# Antibody mutations against a Bacillota toxin-antitoxin system protein

Target sequence: MKIHFAYYNQYKNGIDIAFSDNTLLFLSCAEAEKNLHTTPNSQRLIDNLAIDNPLMYAALALDCELQAWADAMDEDWSS

Starting antibody Fv, with heavy (HC) and light (LC) chains each numbered sequentially: VH: EVQLVESGGGLVKPGGSLKLSCAASGFTFEDYRMSWVRQSPEKRLEWVATIFENVDVTYYPDSVKGRFTISRDNAKNTLYLQMSSLRSDDTAIYYCTRKDDVGGGWDYWGQGTILTVSS VL: DIVVTQSPKFMSTSAGDRVSITCKARQDLEDRLNWYQQKPGQSPKLLIYRASTRHTGVPDRFTGSGSGTDFTLTISSVQSEDVADYFCQQDRTSPRTFGAGTKLELK

Here is the predicted structure of the unmutated complex.
Amino acid sequence: MKIHFAYYNQYKNGIDIAFSDNTLLFLSCAEAEKNLHTTPNSQRLIDNLAIDNPLMYAALALDCELQAWADAMDEDWSS
Amino acid sequence: EVQLVESGGGLVKPGGSLKLSCAASGFTFEDYRMSWVRQSPEKRLEWVATIFENVDVTYYPDSVKGRFTISRDNAKNTLYLQMSSLRSDDTAIYYCTRKDDVGGGWDYWGQGTILTVSS
Amino acid sequence: DIVVTQSPKFMSTSAGDRVSITCKARQDLEDRLNWYQQKPGQSPKLLIYRASTRHTGVPDRFTGSGSGTDFTLTISSVQSEDVADYFCQQDRTSPRTFGAGTKLELK
Repeated sequence: MKIHFAYYNQYKNGIDIAFSDNTLLFLSCAEAEKNLHTTPNSQRLIDNLAIDNPLMYAALALDCELQAWADAMDEDWSS
Repeated sequence: EVQLVESGGGLVKPGGSLKLSCAASGFTFEDYRMSWVRQSPEKRLEWVATIFENVDVTYYPDSVKGRFTISRDNAKNTLYLQMSSLRSDDTAIYYCTRKDDVGGGWDYWGQGTILTVSS
Repeated sequence: DIVVTQSPKFMSTSAGDRVSITCKARQDLEDRLNWYQQKPGQSPKLLIYRASTRHTGVPDRFTGSGSGTDFTLTISSVQSEDVADYFCQQDRTSPRTFGAGTKLELK
């Protein structure tokens, strides 16, 4: 299922998602992050991701890859 | 039609290096998260690297971290795996895989390329 | 790392039989369990994702079920083309990990 649009909703602290099949979903950032183990640095980057790139935040959260992304950003091993 | 074609496998000695390639076609390569998964001679499957779509973020399991580097060239529709400090337990068939859309698994796999690490 | 334990390791059955393969985890995976089929001489193919959703083109005789820690792949009427190795794979956490596989053969 492809994300067509994703927008950060500052009043609910989450992502409003529209899929290409017209399905709608609200993704709470609090729920998506409740079991993450983050550092102050990786938490700041996750918070910025939700606001600045909600499509990528939603994809990572729904694919259960937020933790891996956060860990990779702390290690800064990207080329 | 989606196609993934791995190449670059061969015989190397322990401690050696090798770079694998995966040529992708039939889809918009840059939009997809890509991974390498290997299969041992005992047929055990192990994920070994992932590179995210549209960003320079990569991650690895502890078994290969520091020795393997995944990369992509979106202009050439090609995924790479640079391997170094190779060990005999790296011997496997290496598959290039594509992550399906949100919530999906690895929906396309190449035919694989064989790496043998032997004295 | 999350270990997923697959059983049986080997299964010999007759065409038309109903068979089930199980995959168990020690931790709650929710619905984040996928199934792959690998026919002899071929690469793996995705059958089922999110425990129960068939990937495009997968025949209706393949059914995924379960949630949490216990998952089952059921083939309701085995066909000759279903001779393969079957693998479960969790994607609830990193690293993504696979079961050891189940080899299905026909008598």

All structures and binding effects described here come from computed models of the complex, not from measurement.

## Step 1: HC Tyr32Leu, HC Phe52Tyr, LC Arg32Thr

Computed binding fell sharply from the starting design, which remained the reference. HC Phe52, in CDR-H2, had rested against target Leu60, Glu65 and Trp69. LC Arg32, in CDR-L1, had hydrogen-bonded to the target's Leu62 backbone, while HC Tyr32 only grazed target Lys2. Threonine lacks arginine's reach, and tyrosine brings a hydroxyl to a largely nonpolar patch. Either might matter, but the variant could not be placed reliably.

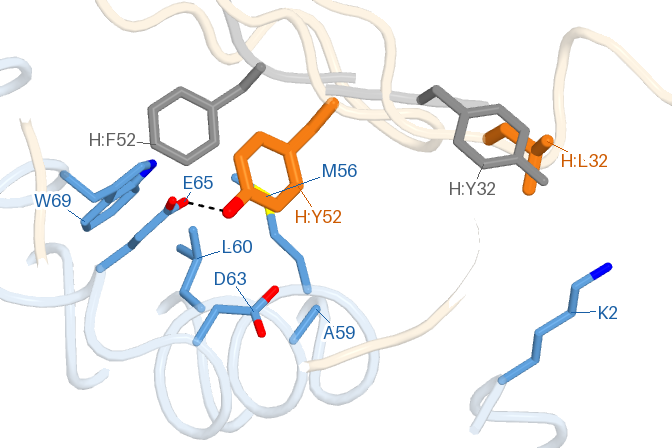
HC Phe52Tyr and Tyr32Leu near target Lys2, Leu60, Glu65 and Trp69, with old side chains gray, new ones orange and target residues blue. Throughout, dashed lines are the polar contacts of just the one model drawn; the text goes by what most predictions agree on, which may be fewer bonds.

## Step 2: LC Arg92Leu, LC Arg96Gly

This pair was computed to be strongly unfavorable. LC Arg96, in CDR-L3, had formed a salt bridge with target Glu65 and hydrogen bonds to the Asp63 and Cys64 backbone. Glycine kept none of these, and HC Tyr59 also lost its bond to Glu65. LC position 92 brushed target Cys64 either way, so removing Arg96 was the likelier cause.

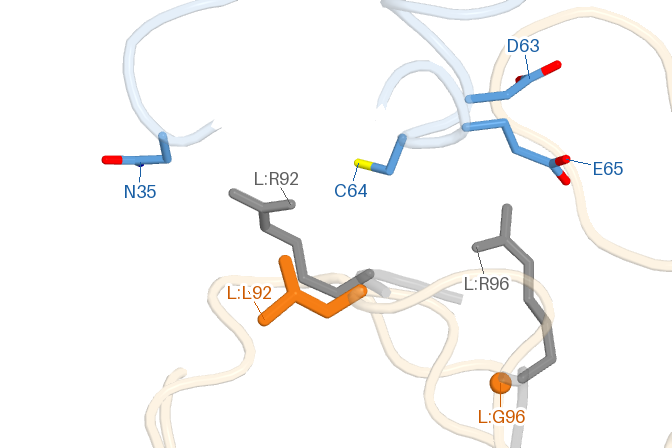
LC Arg96Gly and Arg92Leu near target Asp63, Cys64 and Glu65.

## Step 3: HC Val57Thr, HC Val102Lys, HC Gly103Asn

The variant was expected to be a weaker binder. In CDR-H3, HC Val102 had made a backbone hydrogen bond with target Met1 and nestled against Ile3, Ala59 and Leu62. The lysine instead reached target Asp21 and Thr23, and the pose shifted. HC Asn103 lost glycine's backbone bond to target Asp63, and HC Thr57 left Trp69. The new polar contacts apparently did not repay these losses.

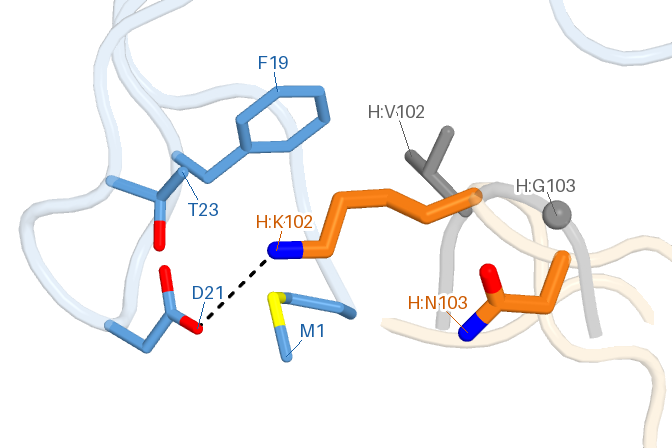
HC Val102Lys and Gly103Asn near target Met1, Phe19, Asp21 and Thr23, with the old binder laid onto the new pose.

## Step 4: HC Arg33Lys, HC Phe52Leu, LC Ser94Gly

A large predicted loss followed. In CDR-H1, lysine preserved the salt bridges of HC Arg33 to target Asp63 and Glu65. HC Leu52, however, kept Leu60 while losing Glu65 and Trp69, suggesting that it covered the target less well than a ring. LC Ser94 had offered only a glancing contact with target Ala68.

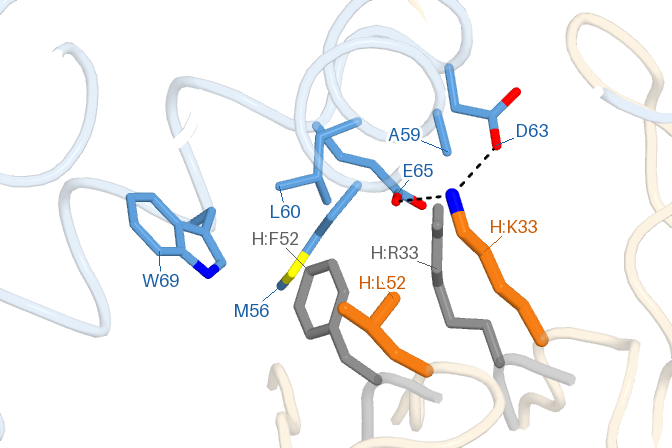
HC Arg33Lys and Phe52Leu near target Leu60, Asp63, Glu65 and Trp69.

## Step 5: HC Tyr59Gln, HC Gly104Glu, LC Arg96Tyr

These mutations were predicted to diminish binding greatly, and no dependable pose emerged. HC Tyr59 and LC Arg96 had both engaged target Glu65, while HC Gly104 lay beside Asp63. Removing a positive charge and adding a negative one probably suited this acidic patch poorly.

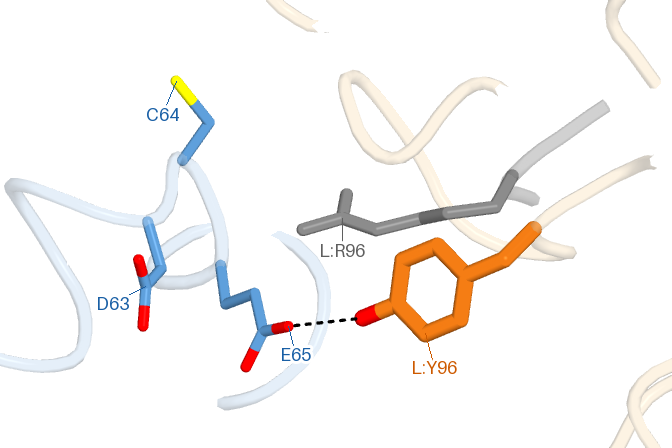
LC Arg96Tyr near target Asp63, Cys64 and Glu65.

## Step 6: HC Phe52Asn, HC Tyr59His, LC Asp91Glu

Computed binding again dropped steeply, leaving the pose uncertain. Asparagine offers little of the nonpolar surface of HC Phe52, and histidine may be too short to copy the bond from HC Tyr59 to target Glu65. LC Asp91 had only skimmed target Asp63 and Cys64.

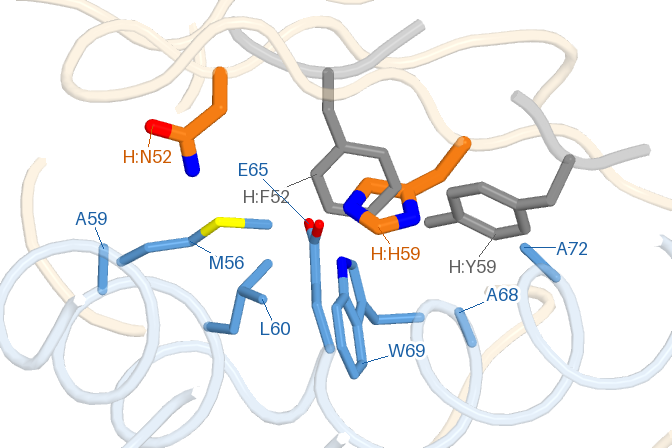
HC Tyr59His and Phe52Asn near target Leu60, Glu65, Ala68 and Trp69.

## Step 7: HC Asp100Glu, HC Gly104Ser

Computed binding went up, and this variant became the reference. HC Asp100, in CDR-H3, had lacked a steady partner, whereas the longer glutamate lay against target Lys2 and formed a salt bridge. HC Ser104, like glycine, only grazed target Asp63. HC Asp101 also gained a bond to the target's Met1 backbone, and HC Val57 moved from Trp69 to Ala72. Extra reach plausibly helped, though neither mutation was tested alone.

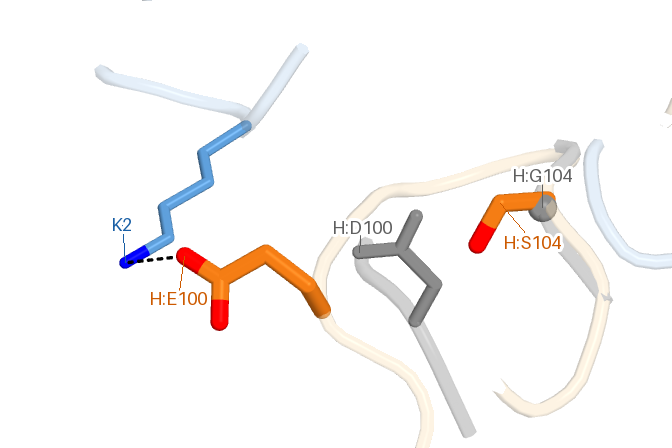
HC Asp100Glu and Gly104Ser with target Lys2.

## Step 8: HC Val57Leu, LC Arg92Gly

The pair was expected to make a much weaker binder. HC Val57, in CDR-H2, had touched target Ala72 and Met73, but leucine turned to Trp69, and the distant bridge from HC Glu100 to Lys2 disappeared. LC Arg92 had made only faint contacts, so the local changes did not clearly explain so large a loss.

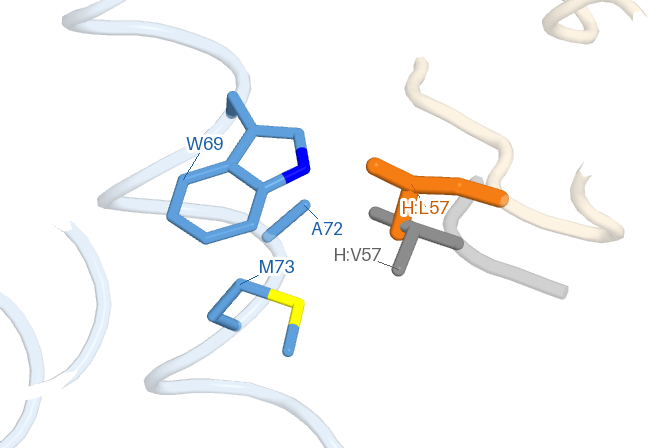
HC Val57Leu near target Trp69, Ala72 and Met73.

## Step 9: HC Thr28Ile, HC Phe29Val

A predicted gain made this the new reference. Neither CDR-H1 position held a steady contact with the target before or after. An indirect effect on loop shape was possible, but the contacts offered no explanation.

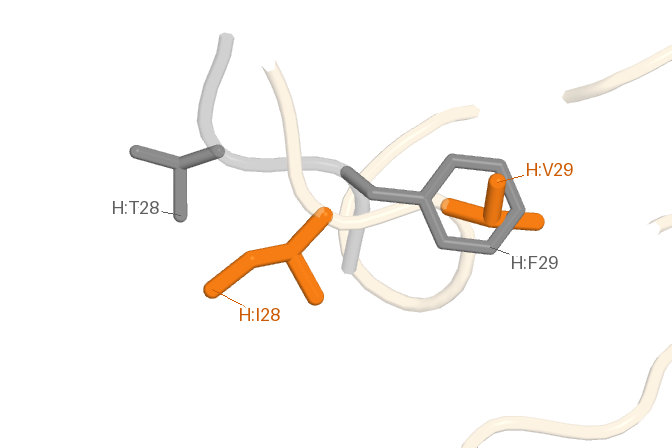
HC Thr28Ile and Phe29Val, with no target residue close enough to draw.

## Step 10: HC Asp101Glu, LC Pro95Thr

Computed binding went down. HC Glu101 kept aspartate's contacts with target Met1, and LC position 95 had no steady partner in either form. Next door, LC Arg96 lost its bond to the target's Cys64 backbone, although LC Ser94 gained one. Removing the rigid proline may have disturbed CDR-L3.

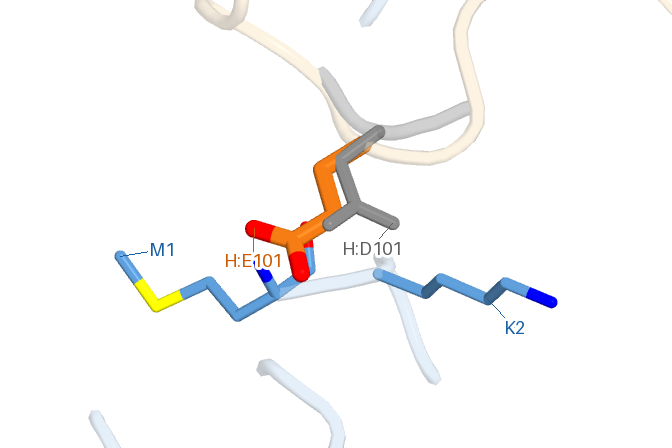
HC Asp101Glu near target Met1 and Lys2.

## Step 11: HC Phe52Met, LC Asp91Leu

This combination was computed to be highly unfavorable. HC Phe52 had spanned target Leu60, Glu65, Ala68 and Trp69, whereas methionine reached only Met56 and Leu60. HC Val57 also came away from target Ala72 and Met73, while LC position 91 stayed marginal. As with leucine, a nonpolar chain seemed a poor substitute for the ring.

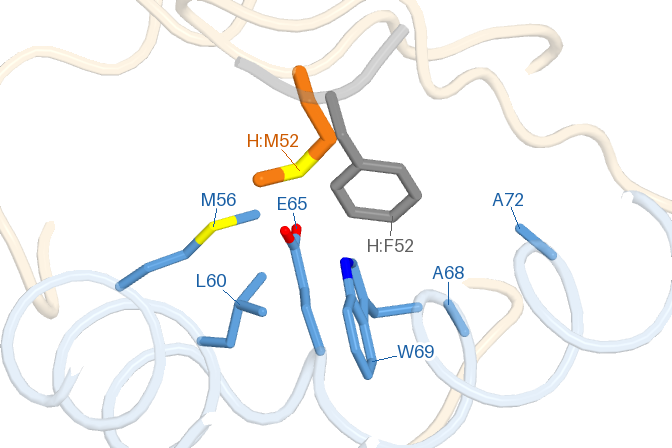
HC Phe52Met near target Met56, Leu60, Glu65, Ala68 and Trp69.

## Step 12: HC Thr50Asn, LC Arg32Met, LC Arg96Val

The predicted loss was large, and the complex could not be modelled with confidence. Both LC arginines had donated hydrogen bonds to the target backbone from Leu62 to Cys64, which methionine and valine side chains cannot do. That probably mattered more than changing HC Thr50, which scarcely met target Glu65.

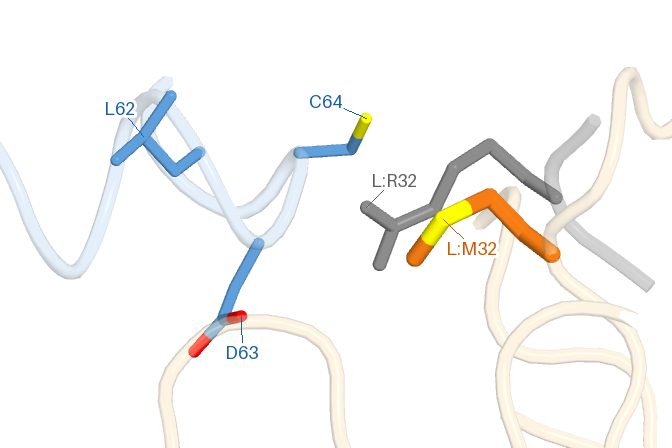
LC Arg32Met near target Leu62, Asp63 and Cys64.

## Step 13: HC Thr58Val, HC Tyr59Asp, LC Arg32Ser

Computed binding declined steeply, with no trustworthy pose. Aspartate at HC position 59 would put a negative charge where tyrosine had bonded to target Glu65, and LC Ser32 was probably too short to reach the target's Leu62 backbone. HC Thr58 had only brushed target Ala72.

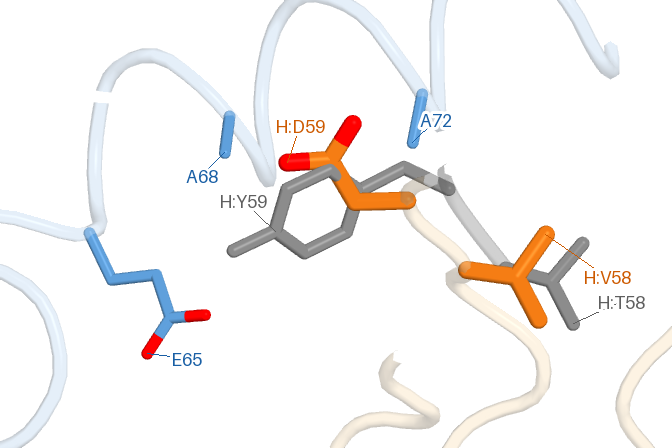
HC Tyr59Asp and Thr58Val near target Glu65, Ala68 and Ala72, with the variant laid onto the earlier design's pose.

## Step 14: HC Asp101Glu, HC Trp106Phe, LC Asp91Ser

These mutations were predicted to boost binding and were carried into the reference. HC Glu101 kept the bond to the target's Met1 backbone, and HC position 106 still had no steady contact. LC Tyr49 gained a bond to target Met1, and LC Arg92 settled against Cys64.

Serine at LC position 91 removed a negative charge near target Asp63, which may have helped, although neutral leucine had not rescued step 11. HC Asp101Glu had also appeared in the predicted loss of step 10, so its own effect remained unresolved.

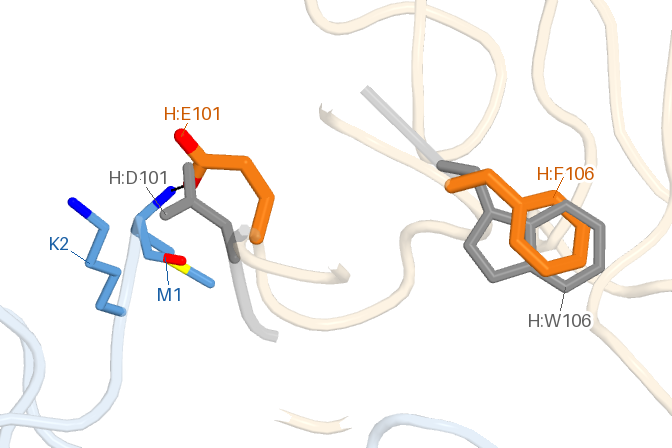
HC Asp101Glu and Trp106Phe with target Met1 and Lys2.

## Step 15: HC Val55Ala, LC Tyr49Asn

The variant was expected to bind more weakly. Asparagine at the LC framework position 49 lost tyrosine's bond to the target's Met1 backbone, presumably for lack of reach. HC Ala55 gave up valine's light contacts with target Met56 and Trp69, so either shortening could have contributed.

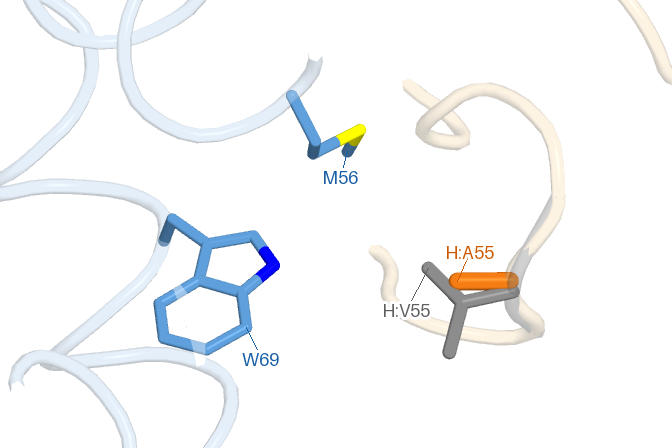
HC Val55Ala near target Met56 and Trp69.

## Step 16: HC Arg33Phe, LC Ser91Asn

This pair was predicted to diminish binding severely. HC Phe33 leaned on target Leu60 but gave up arginine's salt bridges to Asp63 and Glu65, while LC position 91 remained at the fringe. Nonpolar contact apparently could not replace charge pairing here.

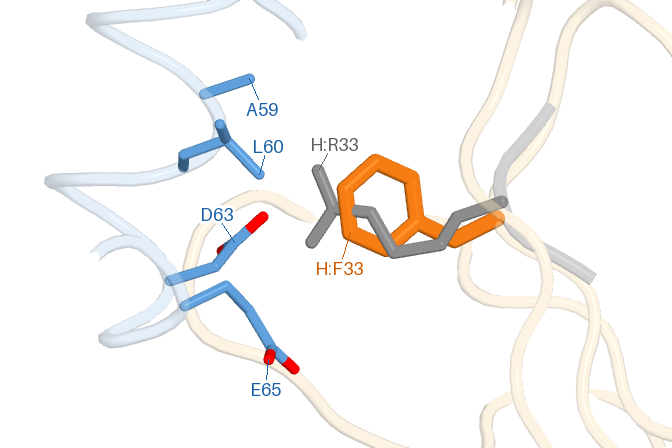
HC Arg33Phe near target Leu60, Asp63 and Glu65.

## Step 17: HC Ile28Asn, HC Val57Lys, HC Glu100Asp

Computed binding was essentially unchanged, and the reference was retained. HC Lys57 touched target Ala72 and Met73 as valine had, and HC position 28 still lacked a steady contact. HC Asp100 lost the packing against target Lys2 but kept the salt bridge, so glutamate's extra length was not essential for that pairing in this background.

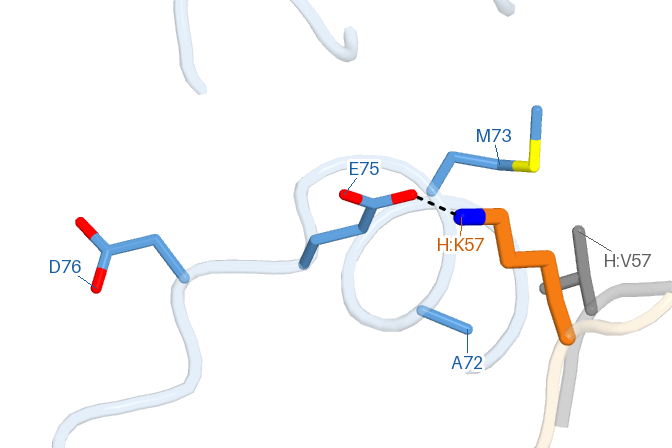
HC Val57Lys near target Ala72, Met73, Glu75 and Asp76.

## Step 18: HC Arg33Val, HC Asp56Glu, LC Arg92Tyr

The result was a large predicted loss. HC Val33 made no steady contact, again leaving target Asp63 and Glu65 without this positive partner, the most plausible cause. LC Tyr92 loosened arginine's contact with target Cys64, and HC Glu56 lost aspartate's faint touch on Asp76.

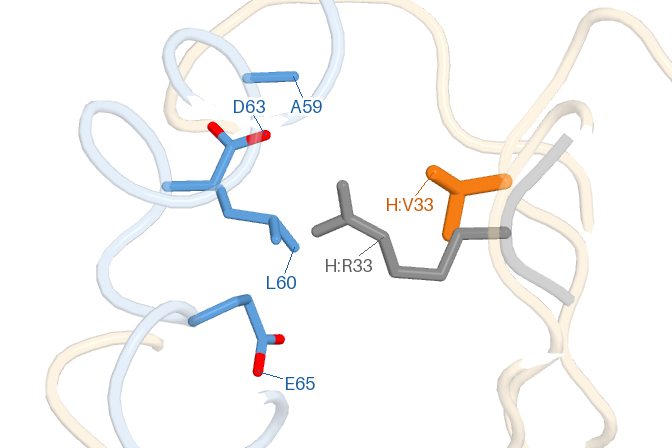
HC Arg33Val near target Leu60, Asp63 and Glu65.

## The best design and what the target wants

The best design came from step 14 and was expected to be a much stronger binder than the start, with a confidently modelled interface. It carried HC Thr28Ile, Phe29Val, Asp100Glu, Asp101Glu, Gly104Ser and Trp106Phe, plus LC Asp91Ser.

Final sequences: VH: EVQLVESGGGLVKPGGSLKLSCAASGFIVEDYRMSWVRQSPEKRLEWVATIFENVDVTYYPDSVKGRFTISRDNAKNTLYLQMSSLRSDDTAIYYCTRKEEVGSGFDYWGQGTILTVSS VL: DIVVTQSPKFMSTSAGDRVSITCKARQDLEDRLNWYQQKPGQSPKLLIYRASTRHTGVPDRFTGSGSGTDFTLTISSVQSEDVADYFCQQSRTSPRTFGAGTKLELK

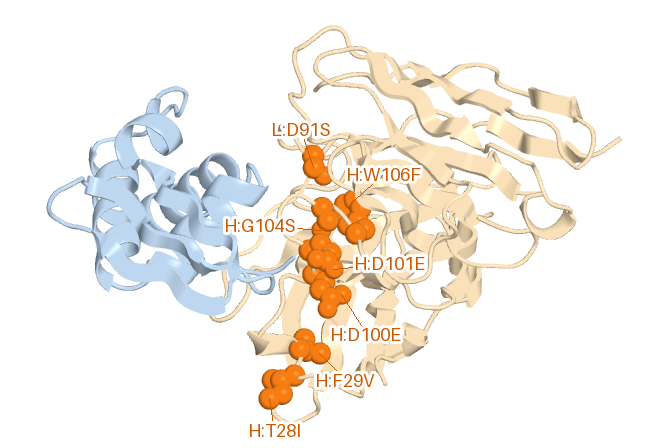
The whole final complex, with the target pale blue, the binder pale orange and side chains that differ from the start as orange spheres.

The predictions favored positive charge around target Asp63 and Glu65, supplied by HC Arg33, HC Lys99 and LC Arg96. They also favored long hydrogen-bond donors: LC Arg32 and Arg96 for the target backbone from Leu62 to Cys64, and HC Tyr59 for Glu65. The helical surface around target Leu60 and Trp69 was best served by the ring of HC Phe52.

At the target's N-terminus, the models favored acidic residues at HC 100 and 101 and LC Tyr49 to engage Lys2 and the Met1 backbone. Nonpolar HC Val102 lay against target Ile3 and Leu62, and HC Gly103 bonded through its backbone to Asp63.

Because mutations came in groups, single-position lessons remained inferences. The predictions argued against removing the central arginines, replacing HC Phe52 or Tyr59, or adding negative charge beside the acidic patch. Every predicted gain left those anchors intact and changed residues around them.